The target is a bacterial dinitrogenase iron-molybdenum cofactor biosynthesis domain-containing protein.

Target sequence: MERIGIPIFESRISPVLDSCNLMLMIDIDQGREIRRREISLEKIDAIERVEVFVRWGIRKIICAGVSELMCRYVASKDIMLISGIAGESEKILDAYLCNRLDDACFVMPGRQSLTKHHSPP

Starting minibinder sequence: MILDKVLEVLEKHGIDTEKNYEKIKKALKKANVKKGTGIGYVELDGLVVVLQAEKKDDKVEVTVYIFKRKKSNGIISYKALVERKRLLIN

In silico complex, binder last:
């Protein structure tokens, strides 16, 4: 079973992890979503929000923009970060579940293509 | 109005707003400020710029994010700059 986080803004992935107000937490088993929950990150600073991710058992985050500082904090807690992803959150989740998140239509401007590099499992 | 304020933020960060004027207008249009919900993404002078519009009570707030591209690792790192401009929507 896998638990992932996706920062959201309405129906879209949030443009930034560091200051997003809402995260969608999804439990996945055998490639299928089995449960989801929205977690408020309002008024939680960058350090505190990483502790929230750890406390909820989130092991992977799919996001658009993120600071280098946040990247380091997230990595220090063994949370995998897939950044540079943009688009509608449901389509992104579907693409992740189908192992097609490398599709160019989800690439945030300025992100190098990942077609030469494998995605994490 | 909102365009001019966006241009000021971008100029502070070394973006050539004359050269990029039409790209900035297009991204702002995609942010859909009239409806107060939308996101416009654009790459300007090597920086990734995001214009996010969202409703705050009876107003629309436009936030400008500026991200610095991380070298060749597929991860975008950034210095986030948040600028809030309130537009009164009747």
């Amino acid at each position: 079973m896998e638990r992932i986080g996706i920062p959201i803004f309405e129906s879209r992935i949030s443009p930034v992890l560091d200051s997003c107000n809402l995260m969608l937490m999804i439990d996945i088993d055998q490639g299928r979503e089995i449960r989801r929950r929205e977690i408020s990150l309002e008024k939680i600073d960058a350090i505190e929000r990483v502790e929230v991710f750890v406390r909820w058992g989130i092991r992977k985050i799919i996001c658009a923009g993120v600071s280098e500082l946040m990247c380091r904090y997230v990595a220090s807690k063994d949370i995998m970060l897939i950044s540079g992803i943009a688009g509608e959150s449901e389509k992104i989740l579907d693409a992740y579940l189908c192992n097609r998140l490398d599709d160019a239509c989800f690439v945030m401007p300025g992100r190098q293509s990942l077609t030469k590099h494998h995605s994490p499992p | 109005m909102i365009l001019d304020k966006v241009l000021e933020v971008l100029e502070k960060h070394g973006i050539d707003t004359e050269k990029n004027y039409e790209k900035i207008k297009k991204a702002l249009k995609k942010a859909n400020v009239k409806k107060g919900t939308g996101i416009g993404y654009v790459e300007l002078d090597g920086l990734v710029v995001v214009l996010q519009a969202e409703k705050k009570d009876d107003k629309v707030e436009v936030t400008v994010y500026i991200f610095k591209r991380k070298k060749s690792n597929g991860i975008i790192s950034y210095k986030a700059l948040v600028e809030r401009k309130r537009l009164l929507i009747n």

All structures and effects on binding described here are computed predictions, not measurements.

## Design 1

The binder receives I to K at position 39, E to R at position 43 and Y to R at position 65. In the parent, initially the starting sequence, I39 rests on target F9, R12 and P15, E43 on target G110, and Y65 on target P15 and V16. Predicted affinity decreases sharply, and no reliable binding pose emerges. Added positive charge may be unwelcome near target R12 and these nonpolar residues.

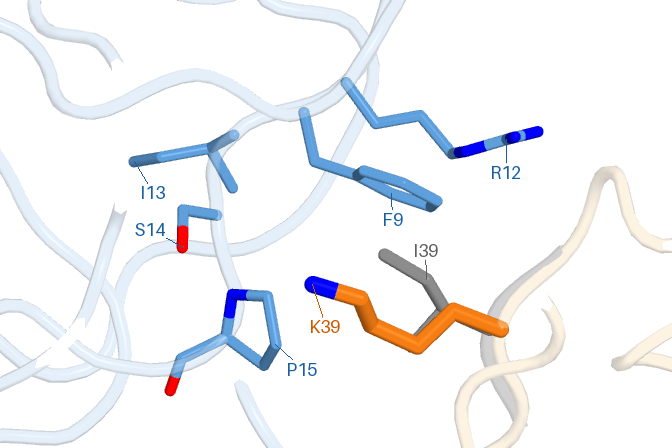
I to K at position 39, overlaid on the parent's pose, with the old side chain gray, the new one orange and target residues, including F9, R12 and P15, blue. Each close-up shows one of several predicted models, with close polar atoms joined by dashes; some don't hold up in repeat predictions, and the text doesn't count them.

## Design 2

Three substitutions fall in binder strand 3: Y to D at position 65, F to L at position 67 and K to L at position 70. Y65 covers target P15 and V16, F67 meets target V16, G65 and M108, and K70 grazes target E68. Predicted affinity decreases. The pose is uncertain, but placing aspartate against a nonpolar surface is a plausible cost.

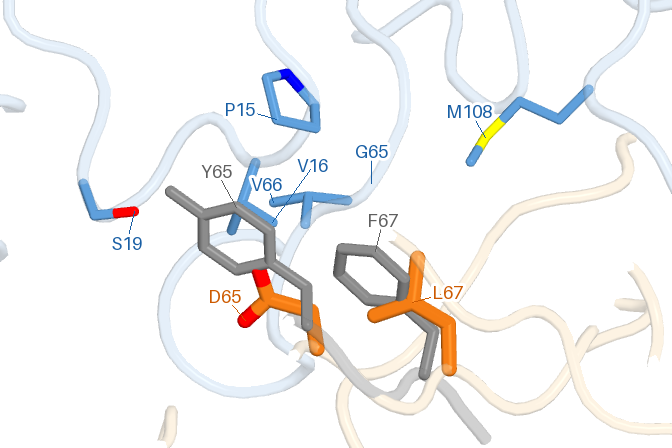
Y to D at position 65 and F to L at position 67, near target P15, V16 and M108.

## Design 3

This design combines E to N at position 43 with A to F at position 80. Binder E43 lies against target G110, while A80 has no lasting contact. Predicted affinity is essentially unchanged, so the parent stays. N43 hydrogen bonds to the G110 backbone, and a shift in pose brings binder V48 onto G110 and binder I75 onto target V66. Additional contacts need not yield a net gain.

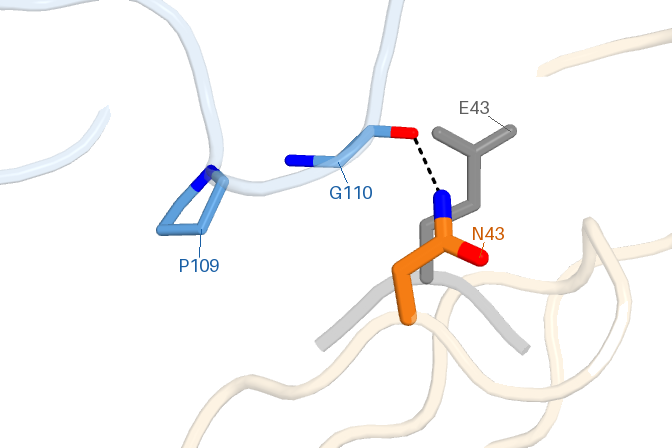
E to N at position 43, beside target P109 and G110.

## Design 4

The substitutions are T to S at position 37, A to I at position 53 and Y to P at position 78. Binder T37 hydrogen bonds to target E10, A53 brushes target F9, and Y78 pairs backbone to backbone with target V66. A large decrease in predicted affinity follows, with no dependable pose. Proline lacks an amide hydrogen and restricts the backbone, so it may distort binder strand 4.

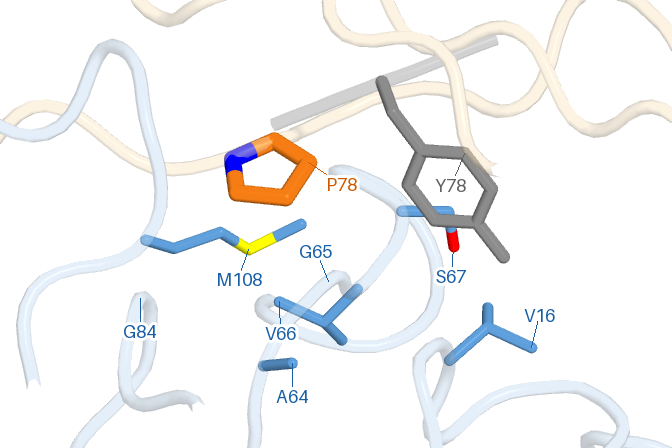
Y to P at position 78, overlaid on the parent's pose near target G65, V66 and S67.

## Design 5

Here N to M at position 32, in helix 2, accompanies A to F at position 80. Neither original residue touches the target consistently. Predicted affinity decreases, and the binder cannot be placed with confidence. The contacts offer no explanation.

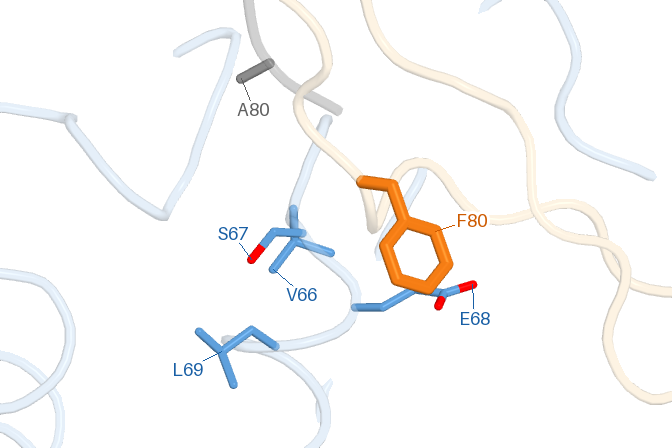
A to F at position 80, overlaid on the parent's pose near target V66 and E68.

## Design 6

The binder takes T to H at position 37 and G to A at position 74. T37 hydrogen bonds to target E10, and loop residue G74 skims target S83. The result is a decrease in predicted affinity and an uncertain pose. Histidine may not reproduce threonine's hydrogen bond, or alanine may constrain the loop.

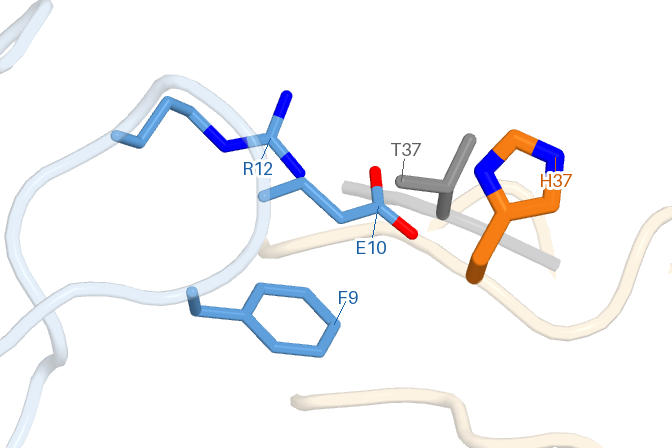
T to H at position 37, with target F9, E10 and R12.

## Design 7

This design makes I to V at position 39, V to L at position 48 and S to R at position 72. Binder I39 sits on target F9, R12 and P15, V48 lightly touches target M108 through G110, and S72 has no stable partner. Predicted affinity decreases, leaving no trustworthy pose. Valine may cover the patch less fully, although its effect is not isolated.

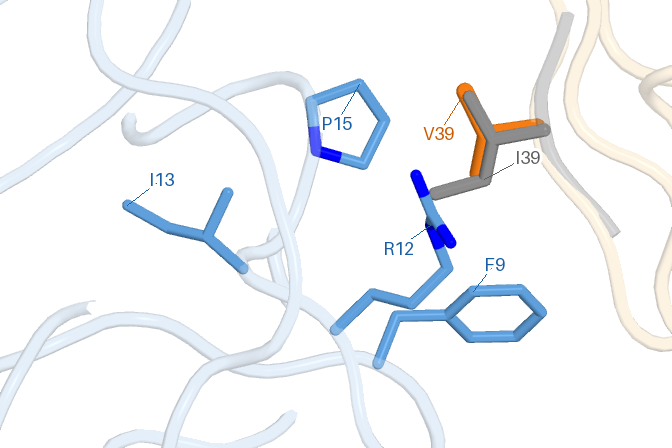
I to V at position 39, with target F9, R12 and P15.

## Design 8

Two binder side chains grow, through T to I at position 37 and Y to W at position 65. T37 hydrogen bonds to target E10, and Y65 lies over target P15 and V16. Predicted affinity decreases steeply, and the pose is unresolved. Isoleucine has no hydroxyl to offer E10, and tryptophan may be too bulky for its site.

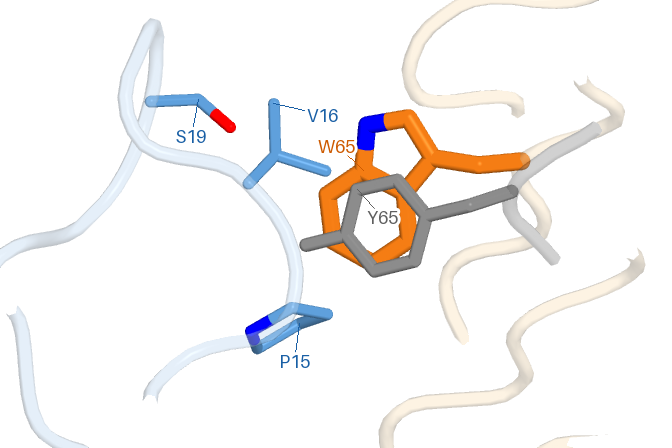
Y to W at position 65, with target P15, V16 and S19.

## Design 9

The substitutions are E to K at position 43, V to I at position 50 and Q to Y at position 52. Binder E43 contacts target G110, V50 and Q52 share target P15, and Q52 also reaches target F9. Predicted affinity decreases greatly. Without a reliable pose, crowding around P15 and charge reversal near target R111 both remain possible causes.

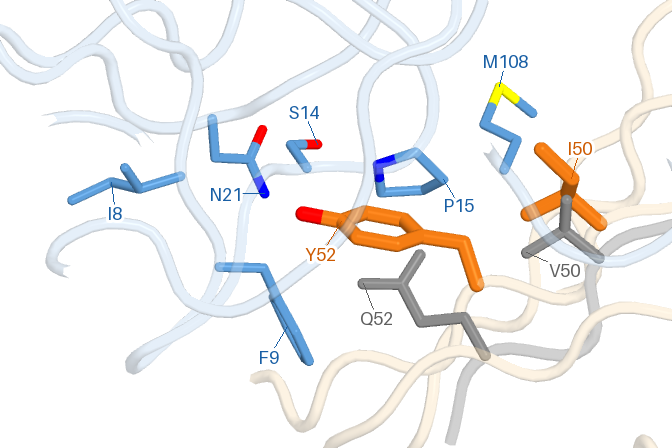
V to I at position 50 and Q to Y at position 52, near target F9 and P15.

## Design 10

Next come Y to E at position 65, R to K at position 69 and Y to F at position 78. Binder Y65 covers target P15 and V16, R69 hydrogen bonds to the backbone of target G110, and Y78 pairs with the backbone of target V66. There is a large decrease in predicted affinity and no convincing pose. As in design 2, a carboxylate facing nonpolar residues is a reasonable suspect.

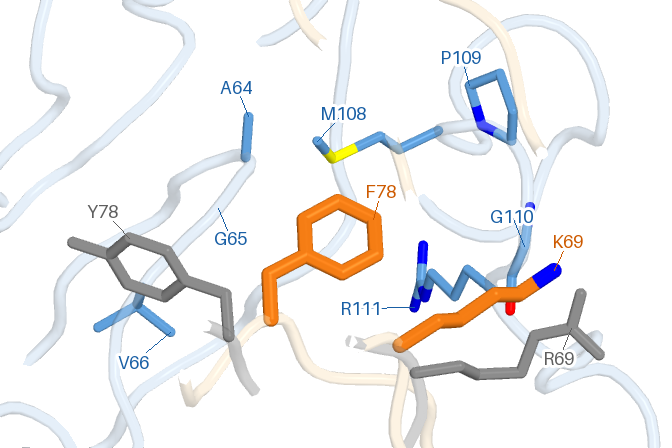
R to K at position 69 and Y to F at position 78, overlaid on the parent's pose near target V66 and G110.

## Design 11

I to K at position 39 and E to R at position 43 return, now with binder Y65 intact. I39 contacts target F9, R12 and P15, and E43 contacts target G110. Predicted affinity again decreases sharply, with no settled pose. This pair is therefore sufficient for a loss like that of design 1, perhaps through repulsion from target R12 and R111.

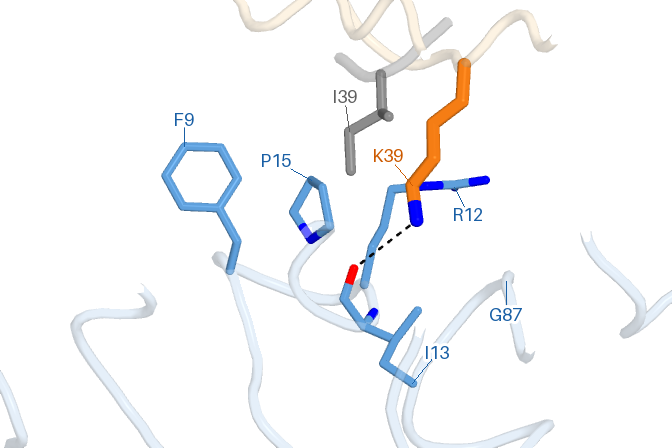
I to K at position 39, with target F9, R12 and P15.

## Design 12

The binder receives V to Y at position 48, Y to F at position 65 and K to R at position 70. V48 only just reaches target M108 through G110, Y65 rests on target P15 and V16, and K70 grazes target E68. Predicted affinity decreases markedly, and the pose is unreliable. Crowding by Y48 is a possible cause, since the other substitutions are conservative.

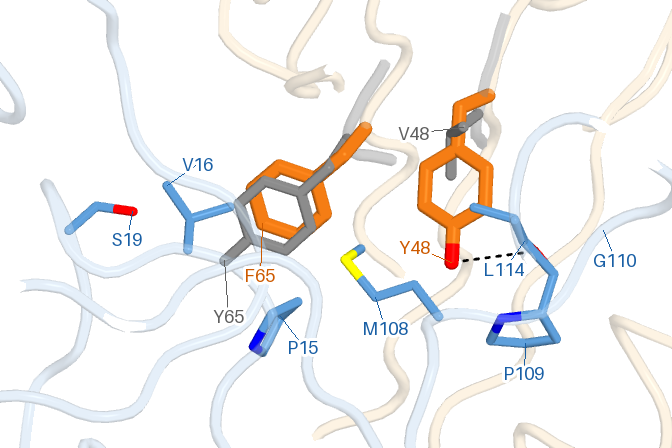
V to Y at position 48 and Y to F at position 65, near target P15, V16, M108 and P109.

## Design 13

Two side chains shrink, through Y to G at position 65 and S to A at position 72. Binder Y65 lies on target P15 and V16, while S72 has no regular contact. Predicted affinity holds about level, and the parent is retained. Neither new residue engages the target. The tyrosine thus appears dispensable, suggesting that earlier losses involving it reflect the incoming residue or the accompanying substitutions.

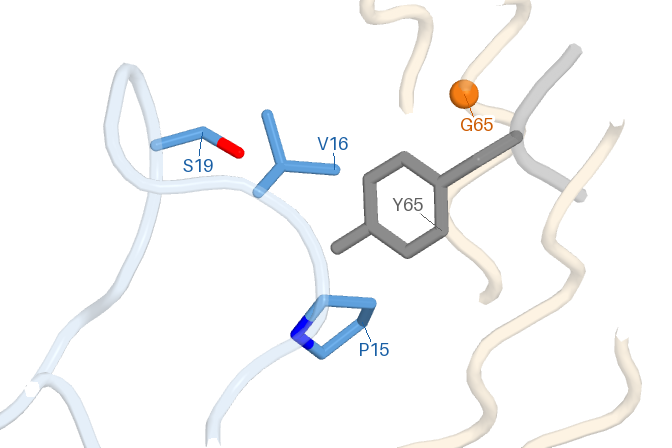
Y to G at position 65, with target P15, V16 and S19.

## Design 14

This design pairs F to L at position 67 with Y to E at position 78. Binder F67 contacts target V16, G65 and M108, and Y78 shares a backbone hydrogen bond with target V66. Predicted affinity scarcely moves, and the parent stays.

L67 only brushes target V16 and G65, E78 has no steady partner, and binder T37 loses its bond to target E10. New contacts may compensate, as binder K70 settles against target E68 and binder R84 against target S19.

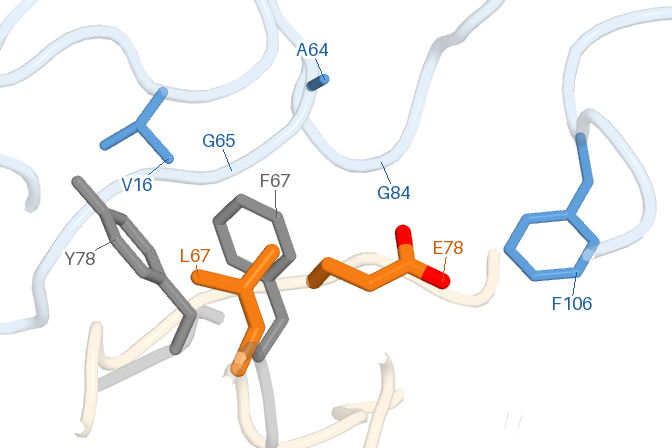
F to L at position 67 and Y to E at position 78, near target V16, G65 and G84, with the parent overlaid on the new pose.

## Design 15

The substitutions are R to I at position 69, S to D at position 77 and A to F at position 80. Binder R69 hydrogen bonds to the backbone of target G110, S77 skims target V66 and E68, and A80 has no lasting contact. Predicted affinity increases, and this design becomes the parent.

The pose shifts. I69 stays against G110 without the hydrogen bond, D77 hydrogen bonds to the backbone of target Q112, and F80 lies on target V66, E68 and C71. Binder K68 gains a salt bridge to target E68, and binder I76 meets target G84 and V107. Because F80 brings no gain in designs 3 and 5, any benefit from its ring probably depends on the accompanying substitutions.

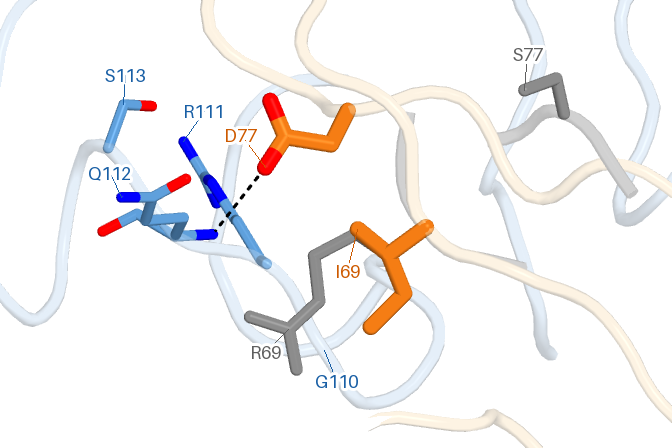
R to I at position 69 and S to D at position 77, near target G110, R111 and Q112, with the previous parent overlaid on the new pose.

## Design 16

The new parent receives I to M at position 39, F to L at position 67 and K to R at position 70. I39 touches target F9, R12 and P15, F67 touches target V16, G65 and M108, and K70 now forms a salt bridge with target E68. Predicted affinity decreases. R70 preserves the bridge, but M39 loses R12 and L67 barely reaches its partners, so looser packing is the likely cause.

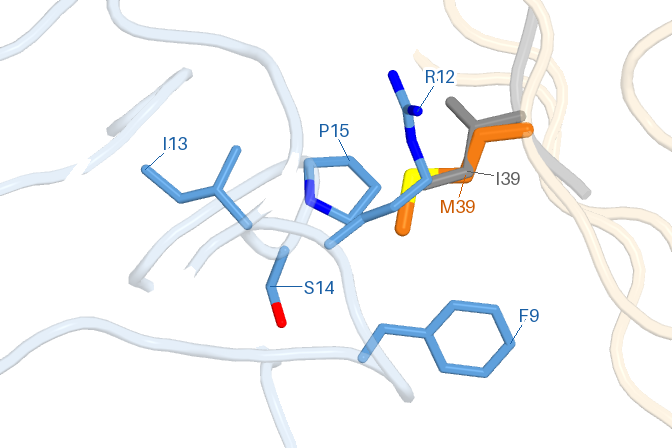
I to M at position 39, with target F9, R12 and P15.

## Design 17

Here N to M at position 32 joins E to N at position 43. Binder N32 has no consistent contact, and E43 rests on target G110. An increase in predicted affinity makes this design the parent.

N43 hydrogen bonds to the backbone of target P109 and lies against P109 and G110, while M32 remains unengaged. Binder T37, V48 and I76 gain contacts with target F9, M108 and D102, respectively, but binder I39 loses target F9 and P15, and binder V50 also loses P15. Unlike glutamate, asparagine can donate a hydrogen bond to a carbonyl, which may suit this loop. Neither substitution is isolated, however, and designs 3 and 5 suggest that context matters.

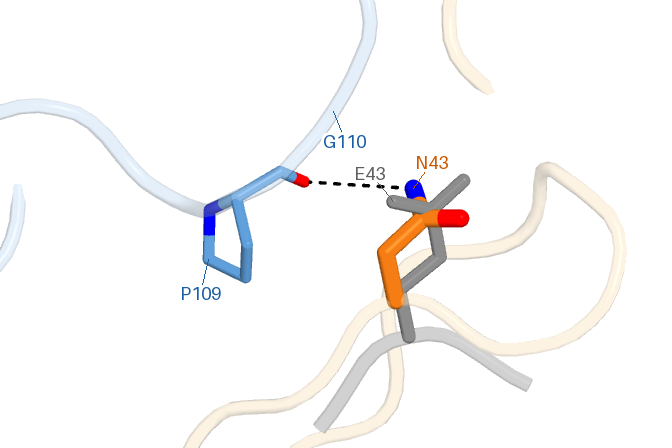
E to N at position 43, with target P109 and G110.

## Design 18

The binder takes V to A at position 50 and I to K at position 75. V50 now just grazes target M108, and loop residue I75 lies against target D102. Predicted affinity increases, and both substitutions pass into the parent.

K75 keeps the contact with D102 and adds a salt bridge, while A50 has no steady contact. Binder I39 regains target P15, and binder R84 loses a hydrogen bond to target S19. Charge pairing is the likeliest explanation, although the smaller A50 may also help the sheet settle.

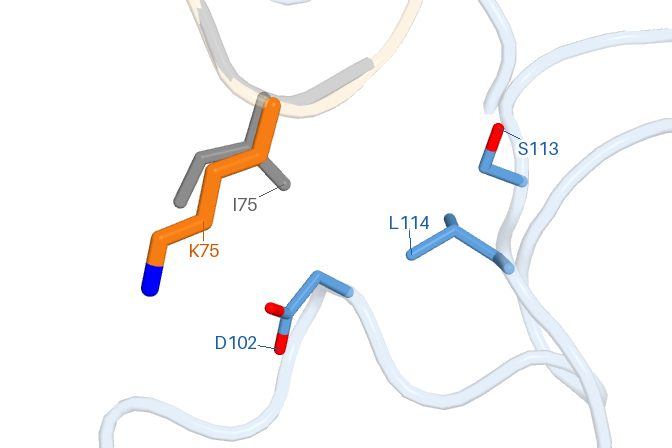
I to K at position 75, with target D102, S113 and L114.

## Design 19

This design combines G to Y at position 36 with F to K at position 80. Binder G36 brushes target E10, and F80 covers target V66, E68 and C71. Predicted affinity decreases sharply, with no credible pose. Lysine may be unable to replace the ring's packing despite the nearby E68, or tyrosine may strain the loop that glycine occupies.

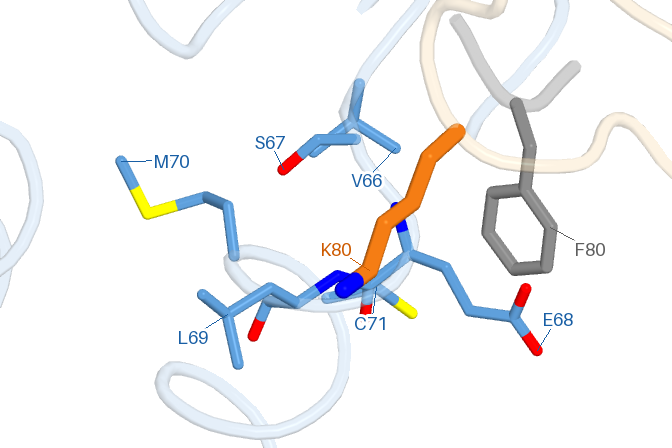
F to K at position 80, overlaid on the parent's pose near target V66, E68 and C71.

## What the target wants

Design 18 is the best overall, carrying the substitutions of designs 15, 17 and 18. Its predicted affinity is far above that of the start, and its interface is modelled with confidence.

Final sequence: MILDKVLEVLEKHGIDTEKNYEKIKKALKKAMVKKGTGIGYVNLDGLVVALQAEKKDDKVEVTVYIFKIKKSNGKIDYKFLVERKRLLIN

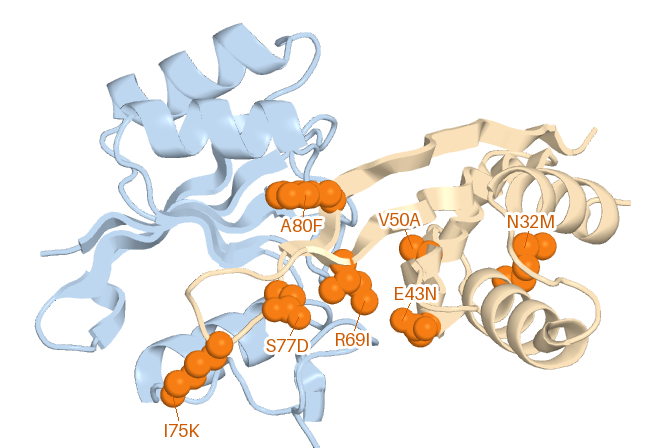
The final complex, with the target pale blue, the binder pale orange and side chains that differ from the start as orange spheres.

The predictions favor a binder sheet with a largely nonpolar face. I39 covers target F9, R12 and P15, Y41 and V48 meet target M108 and P109, and F67 spans target V16, G65 and M108. Aromatic F80 lies on target V66, E68 and C71, while the backbones of binder K79 and L81 pair with V66. From the adjoining loop, binder I76 contacts target G84, I85, D102 and V107.

Around this face, the predictions favor matched polar groups: binder T37 for target E10, N43 for the target P109 backbone, D77 for target Q112, K68 and K70 for target E68, and K75 for target D102.

They disfavor positive charges at binder positions 39 and 43 together, acidic residues at 65, extra bulk at 48, 50 and 52, proline in strand 4, and replacement of T37, I39 or F80. Because every design changes several residues, these preferences are inferences, best supported in the combinations and poses where they appear.